The binder, an antibody Fv, covers a patch of helices and loops that takes in the C-terminal tail of its target, an antitoxin Xre/MbcA/ParS toxin-binding domain-containing protein from Ferrovibrio sp. All structures and outcomes here are computed predictions, and real binding may differ.

Target: MEFLQETVDILGGRTVFHRRFDTPRQFDQAVRQGLPATSIASLQLGYGIRPQSILPDSTWKRRQKAGRLSPDESDKAVRIGHVLALARHVLGDDAMVRSFLNHPHPELAGDQPVNAILSEIGAREVEAILWRIFYGLPA

Starting design: VH: QVQLQESGPGLVKPSETLSLTCSVSGASITSANLIWIRQPAGKGLEWIGRFTQEGVFLYNPSLRSRVTMSVDTSKNQFSLKLTSVTAADTAVYYCARTREGSDAGIVLDYWGQGTLVTVSS VL: DIQMTQSPATLSASVGDRVSITCRASQSIDDMLAWYQQKPGKAPKLLIYKASTLESGVPSRFSGSGSGSEFTLTISSLQPDDFAIYYCQQLGGRSLTFGQGTKVEIK

Modelled complex:
């Protein structure tokens, strides 16, 4: 998994996980068991991605009380975190990442990257845009 | 046919802001990557920042805190501001452009003639 | 950032000589490297991209080789028009990092 440590840090790092992950396999094991619910709060705090964009509001309230996400919710949080890690790598700082996330993009049919990354296909489209930016390549 | 021309004041006082504009003819500023590059006398080339086809600005980390770029698509212009200048910012400033549709990365096919900016009291 | 190191810094040669300039990257950049020529008072001019692809209009006496982290620009028979400063530029990263330059001057 590219950008493992950066993805973990975006999801809250040691404050959320209380450990380090040295390999992608170790992190995948944590995802399959369910990540701490605070990992979604880290996405909101860092990039304005609302928990209700990731899971229904009533489910989010239950996850906060229980303290853990489901494996499927954890996988979605990791996908979002990974795209944000790539964005940080390409764009250079969090202010530039937030600007990119909120700017409508023609290759997303005018959608904002912050909305597109909420689905698997949209996340892959945003990753492709970021790599074209990085290498200066045409669409 | 693609031509780039840098313009702006040739003399800037220390601590003030250096402002330059690149005027592009023969192609749209949104159809390729545009780059600001500088070269102090007798020294090498340093990129300052890049405007991408996706409308994103990327900056040299060593200059990030002092540099801002902008575009005016109606005038086909690409502009640079560098704040809090010192004598170390004295250089020839170039704008450069990639060719359209290249899959070779950031290859600088087109260069302006350059403009000397001197930072002096 | 990827650092680019050129050698030598200065090269003295005669017309007709075969000369070579080396550029090393601090990490692998595959074939993502360009070479530029710059004459006094002029902007740089693209010679070679993708390590070995000659730009249109550039004389065939110029050639590029290498991949990974070590690259060479070769001029097979130096001409009077070739006395200039040469720069490599990496194309494999976010930054546009140039080598320090190599001045080729008349002996």
């Amino acid at each position: 998994m590219e950008f493992l440590q950066e993805t973990v840090d975006i999801l809250g790092g040691r404050t959320v996980f209380h450990r380090r992950f040295d390999t992608p396999r170790q992190f995948d094991q944590a995802v399959r068991q369910g990540l701490p619910a605070t990992s979604i709060a880290s996405l909101q705090l860092g990039y304005g991605i609302r928990p209700q964009s990731i899971l229904p509001d009533s489910t989010w309230k239950r996850r906060q009380k229980a303290g853990r996400l489901s494996p499927d919710e954890s996988d979605k949080a990791v996908r979002i975190g990974h795209v944000l890690a790539l964005a940080r790598h390409v764009l250079g700082d969090d202010a530039m990442v937030r600007s990119f996330l909120n700017h409508p993009h023609p290759e997303l049919a005018g959608d904002q990257p912050v909305n597109a990354i909420l689905s698997e296909i949209g996340a892959r489209e945003v990753e492709a845009i970021l790599w074209r930016i990085f290498y200066g390549l045409p669409a | 046919q693609v031509q780039l021309q840098e313009s702006g004041p040739g003399l800037v006082k220390p601590s003030e802001t250096l402002s330059l504009t690149c005027s592009v003819s023969g192609a749209s500023i949104t159809s390729a990557n545009l780059i600001w590059i500088r070269q102090p006398a007798g020294k090498g080339l340093e990129w300052i920042g890049r405007f991408t086809q996706e409308g994103v600005f990327l900056y040299n980390p060593s200059l990030r805190s002092r540099v801002t770029m902008s575009v005016d698509t109606s005038k086909n212009q690409f502009s640079l501001k560098l704040t809090s200048v010192t004598a170390a910012d004295t250089a020839v400033y170039y704008c450069a452009r990639t060719r359209e549709g290249s899959d070779a990365g950031i290859v600088l096919d087109y260069w302006g003639q350059g403009t000397l900016v001197t930072v002096s009291s | 950032d990827i650092q680019m190191t050129q050698s030598p810094a200065t090269l003295s040669a005669s017309v007709g000589d075969r000369v070579s300039i080396t550029c090393r990257a601090s990490q692998s950049i595959d074939d993502m490297l360009a070479w530029y020529q710059q004459k006094p008072g002029k902007a740089p001019k693209l010679l070679i991209y993708k390590a070995s692809t000659l730009e249109s209009g550039v004389p065939s006496r110029f050639s590029g080789s290498g991949s990974g982290s070590e690259f060479t620009l070769t001029i097979s028979s130096l001409q009077p028009d070739d006395f200039a400063i040469y720069y490599c530029q990496q194309l494999g990263g976010r930054s546009l990092t140039f080598g320090q330059g190599t001045k080729v001057e008349i002996k």

H: and L: mark the binder's heavy and light chains; unprefixed residues belong to the target. Numbering is sequential along each chain.

Q: A mutant combines H:glutamate 54 to alanine, H:serine 102 to aspartate, L:glycine 92 to tyrosine and L:arginine 94 to isoleucine. H:Glu54 rests against His105 and Ile133, near the like-charged Glu107. L:Arg94 contacts Val90 and Phe134 and hydrogen-bonds to the Val90 and Leu91 backbone. The other two only graze the tail. Is this favourable for predicted binding?

A: It is strongly unfavourable, and no reliable pose emerges. Losing the glutamate and arginine contacts may be responsible, but no mutation is tested alone.

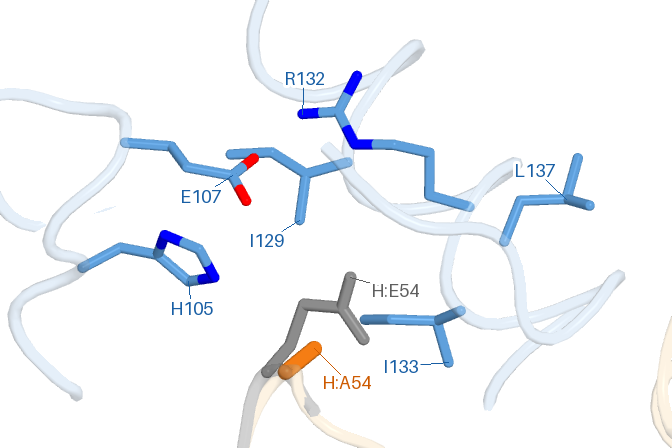
H:Glu54 to alanine near His105, Arg132 and Ile133, overlaid on the earlier pose, with the old side chain gray, the new orange and target residues blue. Here and below, any dashes link polar atoms that lie close in one sampled model; the description keeps to bonds found in a majority of the models.

Q: Which way does predicted affinity move with H:glutamate 54 to tyrosine and H:isoleucine 106 to glutamine? H:Glu54 lies by His105 and Ile133, and H:Ile106, in CDR-H3, against Tyr135 and Gly136.

A: Steeply downward, leaving the pose uncertain. Removing the charge near Glu107 is no remedy here, and polar glutamine may suit the tail less than isoleucine does.

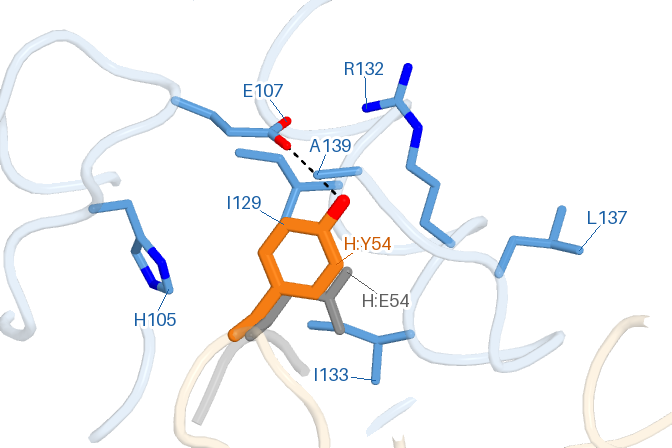
H:Glu54 to tyrosine near His105, Glu107 and Arg132.

Q: Take H:threonine 52 to valine, H:phenylalanine 57 to aspartate, H:serine 102 to valine and H:glycine 105 to serine. The first brushes Ile133, the second Met96, and the others the tail around Gly136. How does this mutant compare with the best design so far?

A: Its predicted affinity falls far short, and its placement is unclear. Such light contacts do not explain why; the loops' shapes may be disturbed.

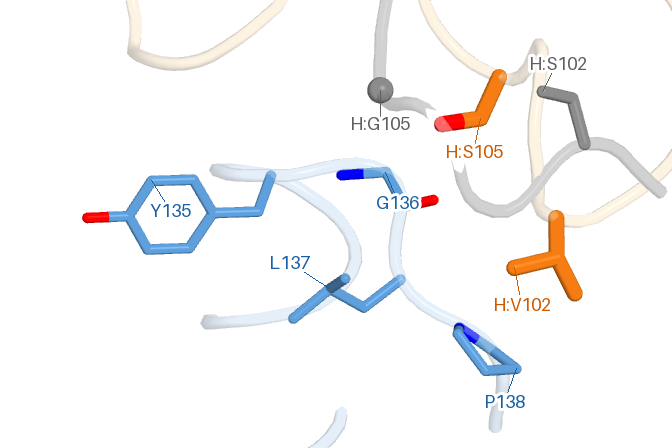
H:Ser102 to valine and H:Gly105 to serine beside Tyr135 through Pro138.

Q: Do H:glutamate 54 to leucine, H:valine 56 to phenylalanine, H:glycine 101 to valine and H:serine 102 to valine tighten or loosen the modelled complex? H:Glu54 contacts His105 and Ile133, H:Val56 skims Leu91, Phe100 and Ile133, and the other two skim Pro138.

A: They loosen it greatly, and no dependable pose remains. The added bulk may not fit, or position 54 may need its acid.

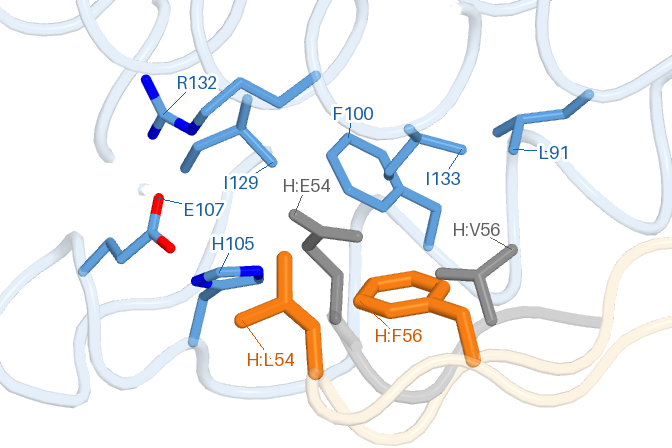
H:Glu54 to leucine and H:Val56 to phenylalanine near Phe100, Arg132 and Ile133, overlaid on the earlier pose.

Q: H:Arg50 hydrogen-bonds to the backbone of Ile133 and Phe134, as L:Arg94 does to that of Val90 and Leu91. True or false: H:arginine 50 to asparagine with L:arginine 94 to tyrosine would cost predicted binding.

A: True, a great deal, and the model cannot settle on a pose. Arginine's long, positive side chain suits backbone carbonyls at helix ends, a role these replacements probably cannot fill.

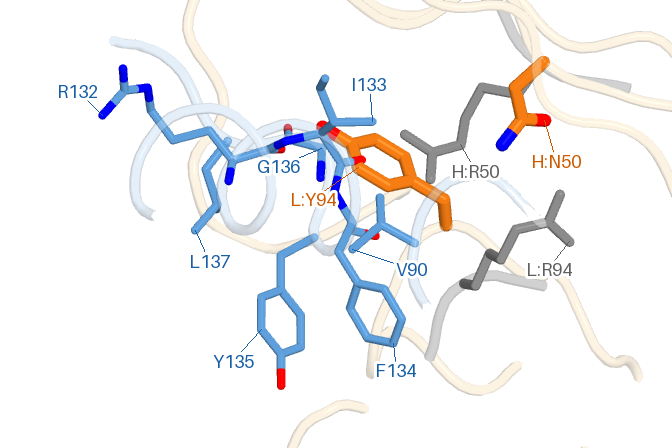
L:Arg94 to tyrosine and H:Arg50 to asparagine near Val90, Ile133 and Phe134, overlaid on the earlier pose.

Q: H:Asp103 only grazes Leu137, while H:Ile106 lies against Tyr135 and Gly136. Would H:aspartate 103 to tyrosine with H:isoleucine 106 to leucine be predicted to bind more weakly or more strongly?

A: More strongly, so both mutations are carried forward. H:Tyr103 settles against Leu137 and Pro138, whereas H:Leu106 makes only faint contact and L:Arg94 loses its packing against Val90. The ring plausibly suits this nonpolar stretch better than a carboxylate, though it is not tested alone.

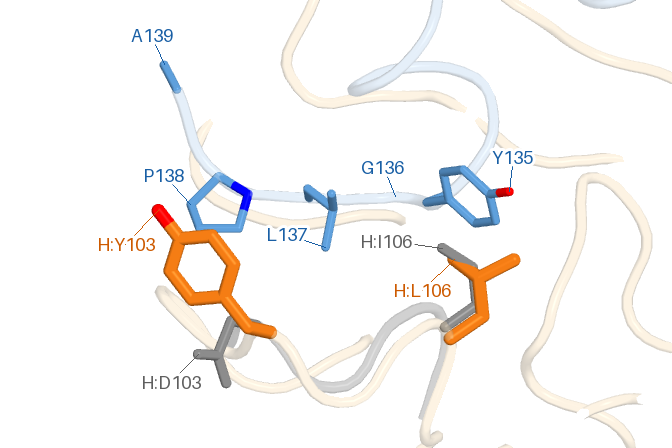
H:Ile106 to leucine and H:Asp103 to tyrosine beside Tyr135, Leu137 and Pro138.

Q: Is L:glycine 92 to arginine with L:arginine 94 to glutamine favourable for predicted binding? L:Gly92 brushes Phe134 and Tyr135; L:Arg94 contacts Phe134 and the Val90 and Leu91 backbone.

A: It is very unfavourable. L:Gln94 keeps the Val90 hydrogen bond and Phe134 contact but loses Leu91, and L:Arg92 merely skims Tyr135. H:Val56 and H:Leu58 also lose Ile133. Shorter, neutral glutamine seems an incomplete substitute.

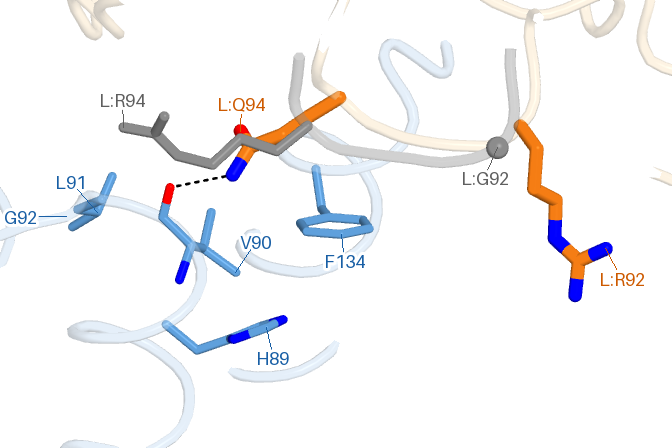
L:Arg94 to glutamine and L:Gly92 to arginine near Val90, Leu91 and Phe134.

Q: Both H:Arg50 and L:Arg94 still hydrogen-bond to the target's backbone. Where does predicted affinity go with H:arginine 50 to tyrosine and L:arginine 94 to aspartate?

A: Far downward, without a trustworthy pose. Aspartate cannot donate hydrogen bonds to carbonyls, and tyrosine probably cannot reproduce arginine's geometry.

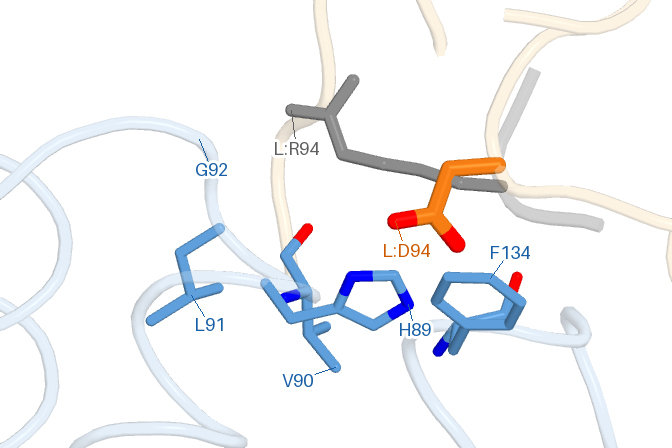
L:Arg94 to aspartate near Val90, Leu91 and Phe134, overlaid on the earlier pose.

Q: Consider H:leucine 34 to serine, H:glutamate 100 to aspartate, H:tyrosine 103 to aspartate and H:leucine 106 to isoleucine. The first two have no consistent target contact, H:Tyr103 covers Leu137 and Pro138, and H:Leu106 grazes Tyr135 and Gly136. How does predicted affinity compare with the best design so far?

A: It falls well short. H:Ile106 meets Gly136 and L:Arg94 regains Val90, but H:Asp103 only brushes Leu137. Losing the ring is a likely cause, though the other mutations may contribute.

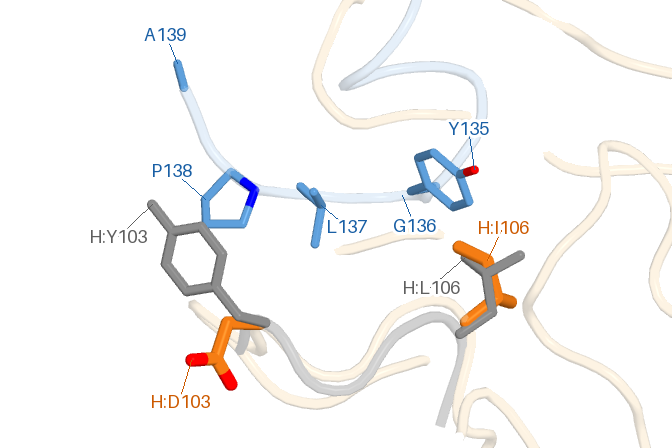
H:Leu106 to isoleucine and H:Tyr103 to aspartate beside Gly136, Leu137 and Pro138.

Q: Do H:leucine 34 to serine, H:glutamine 53 to threonine, H:leucine 106 to isoleucine and L:leucine 91 to histidine tighten or loosen the modelled complex? H:Gln53 hydrogen-bonds to the Leu137 backbone and H:Leu106 skims Tyr135 and Gly136; the others make no lasting contact.

A: They tighten it, and this mutant becomes the best design so far. H:Ile106 and L:Met32 now press against Tyr135, which L:His91 brushes. H:Thr53 gives up the Leu137 hydrogen bond, L:Arg94 trades its backbone bonds for packing against Val90 and Gly92, and H:Glu54 loses its packing against His105. Better enclosure of Tyr135 may outweigh these losses, but no single mutation can be credited.

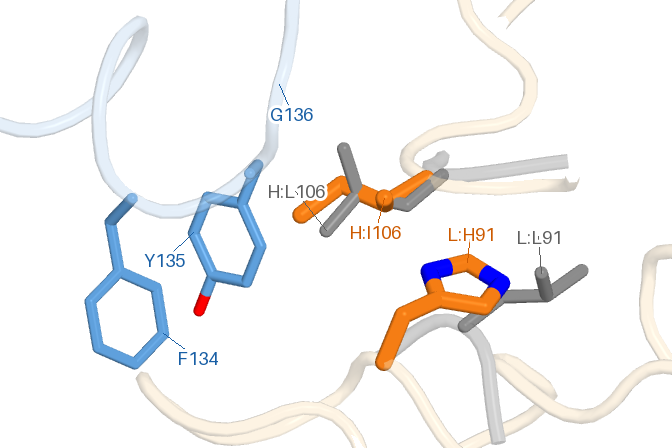
H:Leu106 to isoleucine and L:Leu91 to histidine around Phe134, Tyr135 and Gly136.

Q: H:Ile106 sits against Tyr135 and Gly136, and L:Gly93 grazes Phe134. True or false: H:isoleucine 106 to threonine with L:glycine 93 to phenylalanine would cost predicted binding.

A: True, and heavily; the pose becomes unreliable. Threonine offers less nonpolar surface, and phenylalanine may crowd CDR-L3.

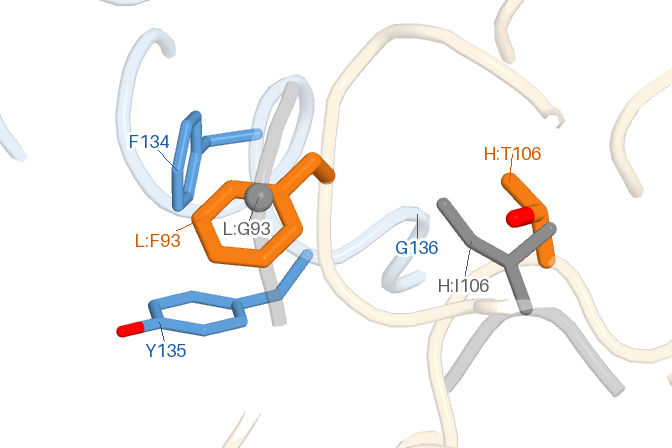
H:Ile106 to threonine and L:Gly93 to phenylalanine near Phe134, Tyr135 and Gly136.

Q: H:Phe57 skims Met96, and H:Tyr103 now rests on Pro138. Is H:phenylalanine 57 to isoleucine with H:tyrosine 103 to phenylalanine expected to bind more weakly or more strongly?

A: Much more weakly. H:Ile57 still skims Met96, but H:Phe103 leaves Pro138 and H:Ile106 loses Tyr135 and Gly136. New contacts from H:Ala104 and H:Gly105 to Tyr135, and from L:Arg94 to the Val90 backbone, do not compensate. CDR-H3 appears to shift, so the tyrosine hydroxyl may matter, though position 57 could too.

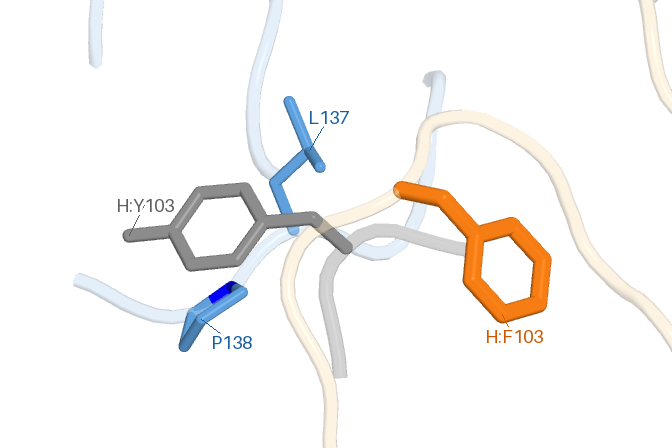
H:Tyr103 to phenylalanine beside Leu137 and Pro138.

Q: H:Glu54 now forms a salt bridge with Arg132, hydrogen-bonds to His105 and contacts Ile129 and Ile133. L:Gly92 brushes Phe134 and Tyr135. Is H:glutamate 54 to aspartate with L:glycine 92 to arginine favourable for predicted binding?

A: It is unfavourable. H:Asp54 keeps the polar contacts but no longer reaches Ile129. L:Arg92 leans on and hydrogen-bonds to Tyr135, while L:Arg94 regains its backbone bonds and loses Gly92. Glutamate's length may help, or position 92 may prefer glycine.

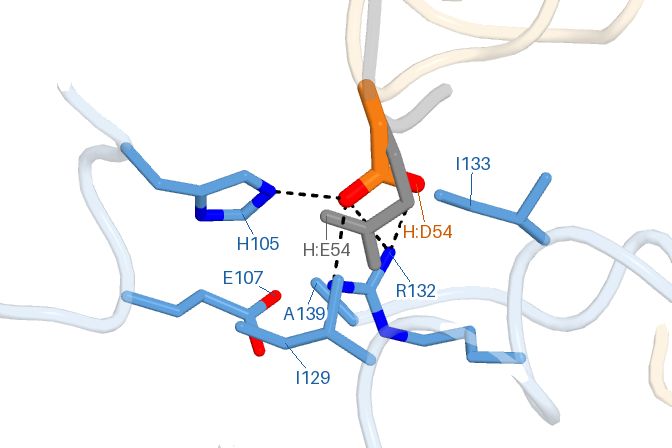
H:Glu54 to aspartate near His105, Ile129 and Arg132.

Q: H:Glu54 pairs with Arg132 and His105, and L:Arg94 lies along Val90, Gly92 and Phe134. Which way does predicted affinity move with H:glutamate 54 to asparagine and L:arginine 94 to glutamine?

A: Sharply downward, with no convincing pose. Separate mutants carrying H:Asp54 or L:Gln94 retain a pose, which hints that the charge at 54 matters.

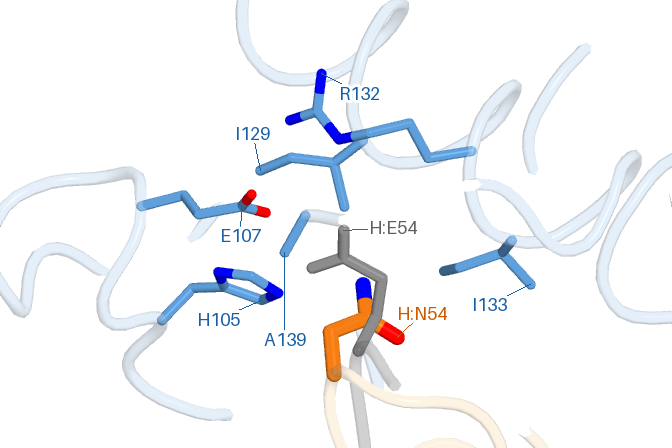
H:Glu54 to asparagine near His105, Glu107 and Arg132, overlaid on the earlier pose.

Q: H:Leu58 contacts Leu91, and H:Tyr103 contacts Pro138. How does H:leucine 58 to tryptophan with H:tyrosine 103 to leucine compare with the best design so far?

A: Predicted affinity falls far below it, and the placement is doubtful. Tryptophan may be too large, and leucine lacks a flat face for the proline.

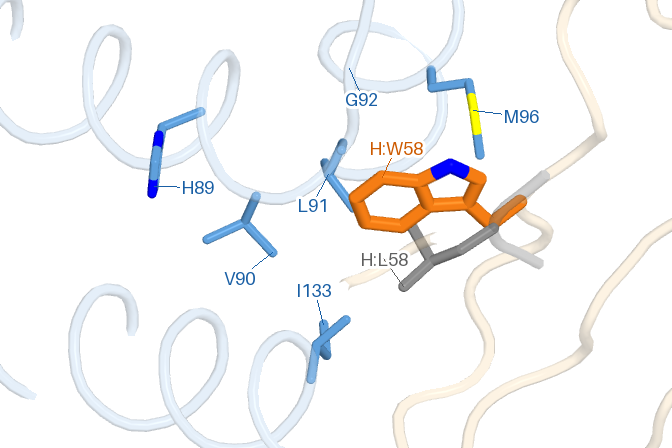
H:Leu58 to tryptophan near Leu91, Met96 and Ile133.

The best design overall differs from the start by H:Ser34, H:Thr53, H:Tyr103 and L:His91. It has a confidently modelled interface and is predicted to bind far better.

Final design: VH: QVQLQESGPGLVKPSETLSLTCSVSGASITSANSIWIRQPAGKGLEWIGRFTTEGVFLYNPSLRSRVTMSVDTSKNQFSLKLTSVTAADTAVYYCARTREGSYAGIVLDYWGQGTLVTVSS VL: DIQMTQSPATLSASVGDRVSITCRASQSIDDMLAWYQQKPGKAPKLLIYKASTLESGVPSRFSGSGSGSEFTLTISSLQPDDFAIYYCQQHGGRSLTFGQGTKVEIK

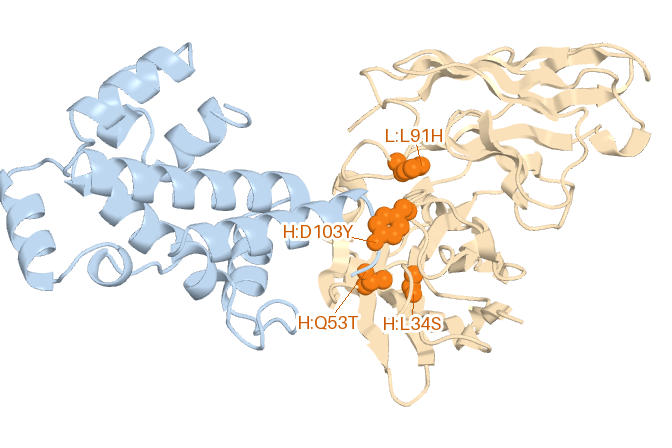
The final complex, with the target pale blue, the binder pale orange and side chains that differ from the start as orange spheres.

The predictions favour nonpolar cover for this target's tail: tyrosine at H:103 against Pro138, and H:Ile106 with L:Met32 against Tyr135. H:Val56 and H:Leu58 supply modest hydrophobic side chains for Ile133 and Leu91. Around these, the model prefers long charged residues: H:Arg50 for the Ile133 and Phe134 backbone, L:Arg94 along Val90, Gly92 and Phe134, and H:Glu54 for Arg132 and His105, despite nearby Glu107. Framework H:Arg64, never varied, pairs with Asp93.

Since every mutant combines mutations, the cautions are inferences. The predictions argue against neutralising H:Glu54, replacing H:Arg50, L:Arg94 or H:Tyr103, making H:106 polar, or enlarging the glycines of CDR-H3 and CDR-L3.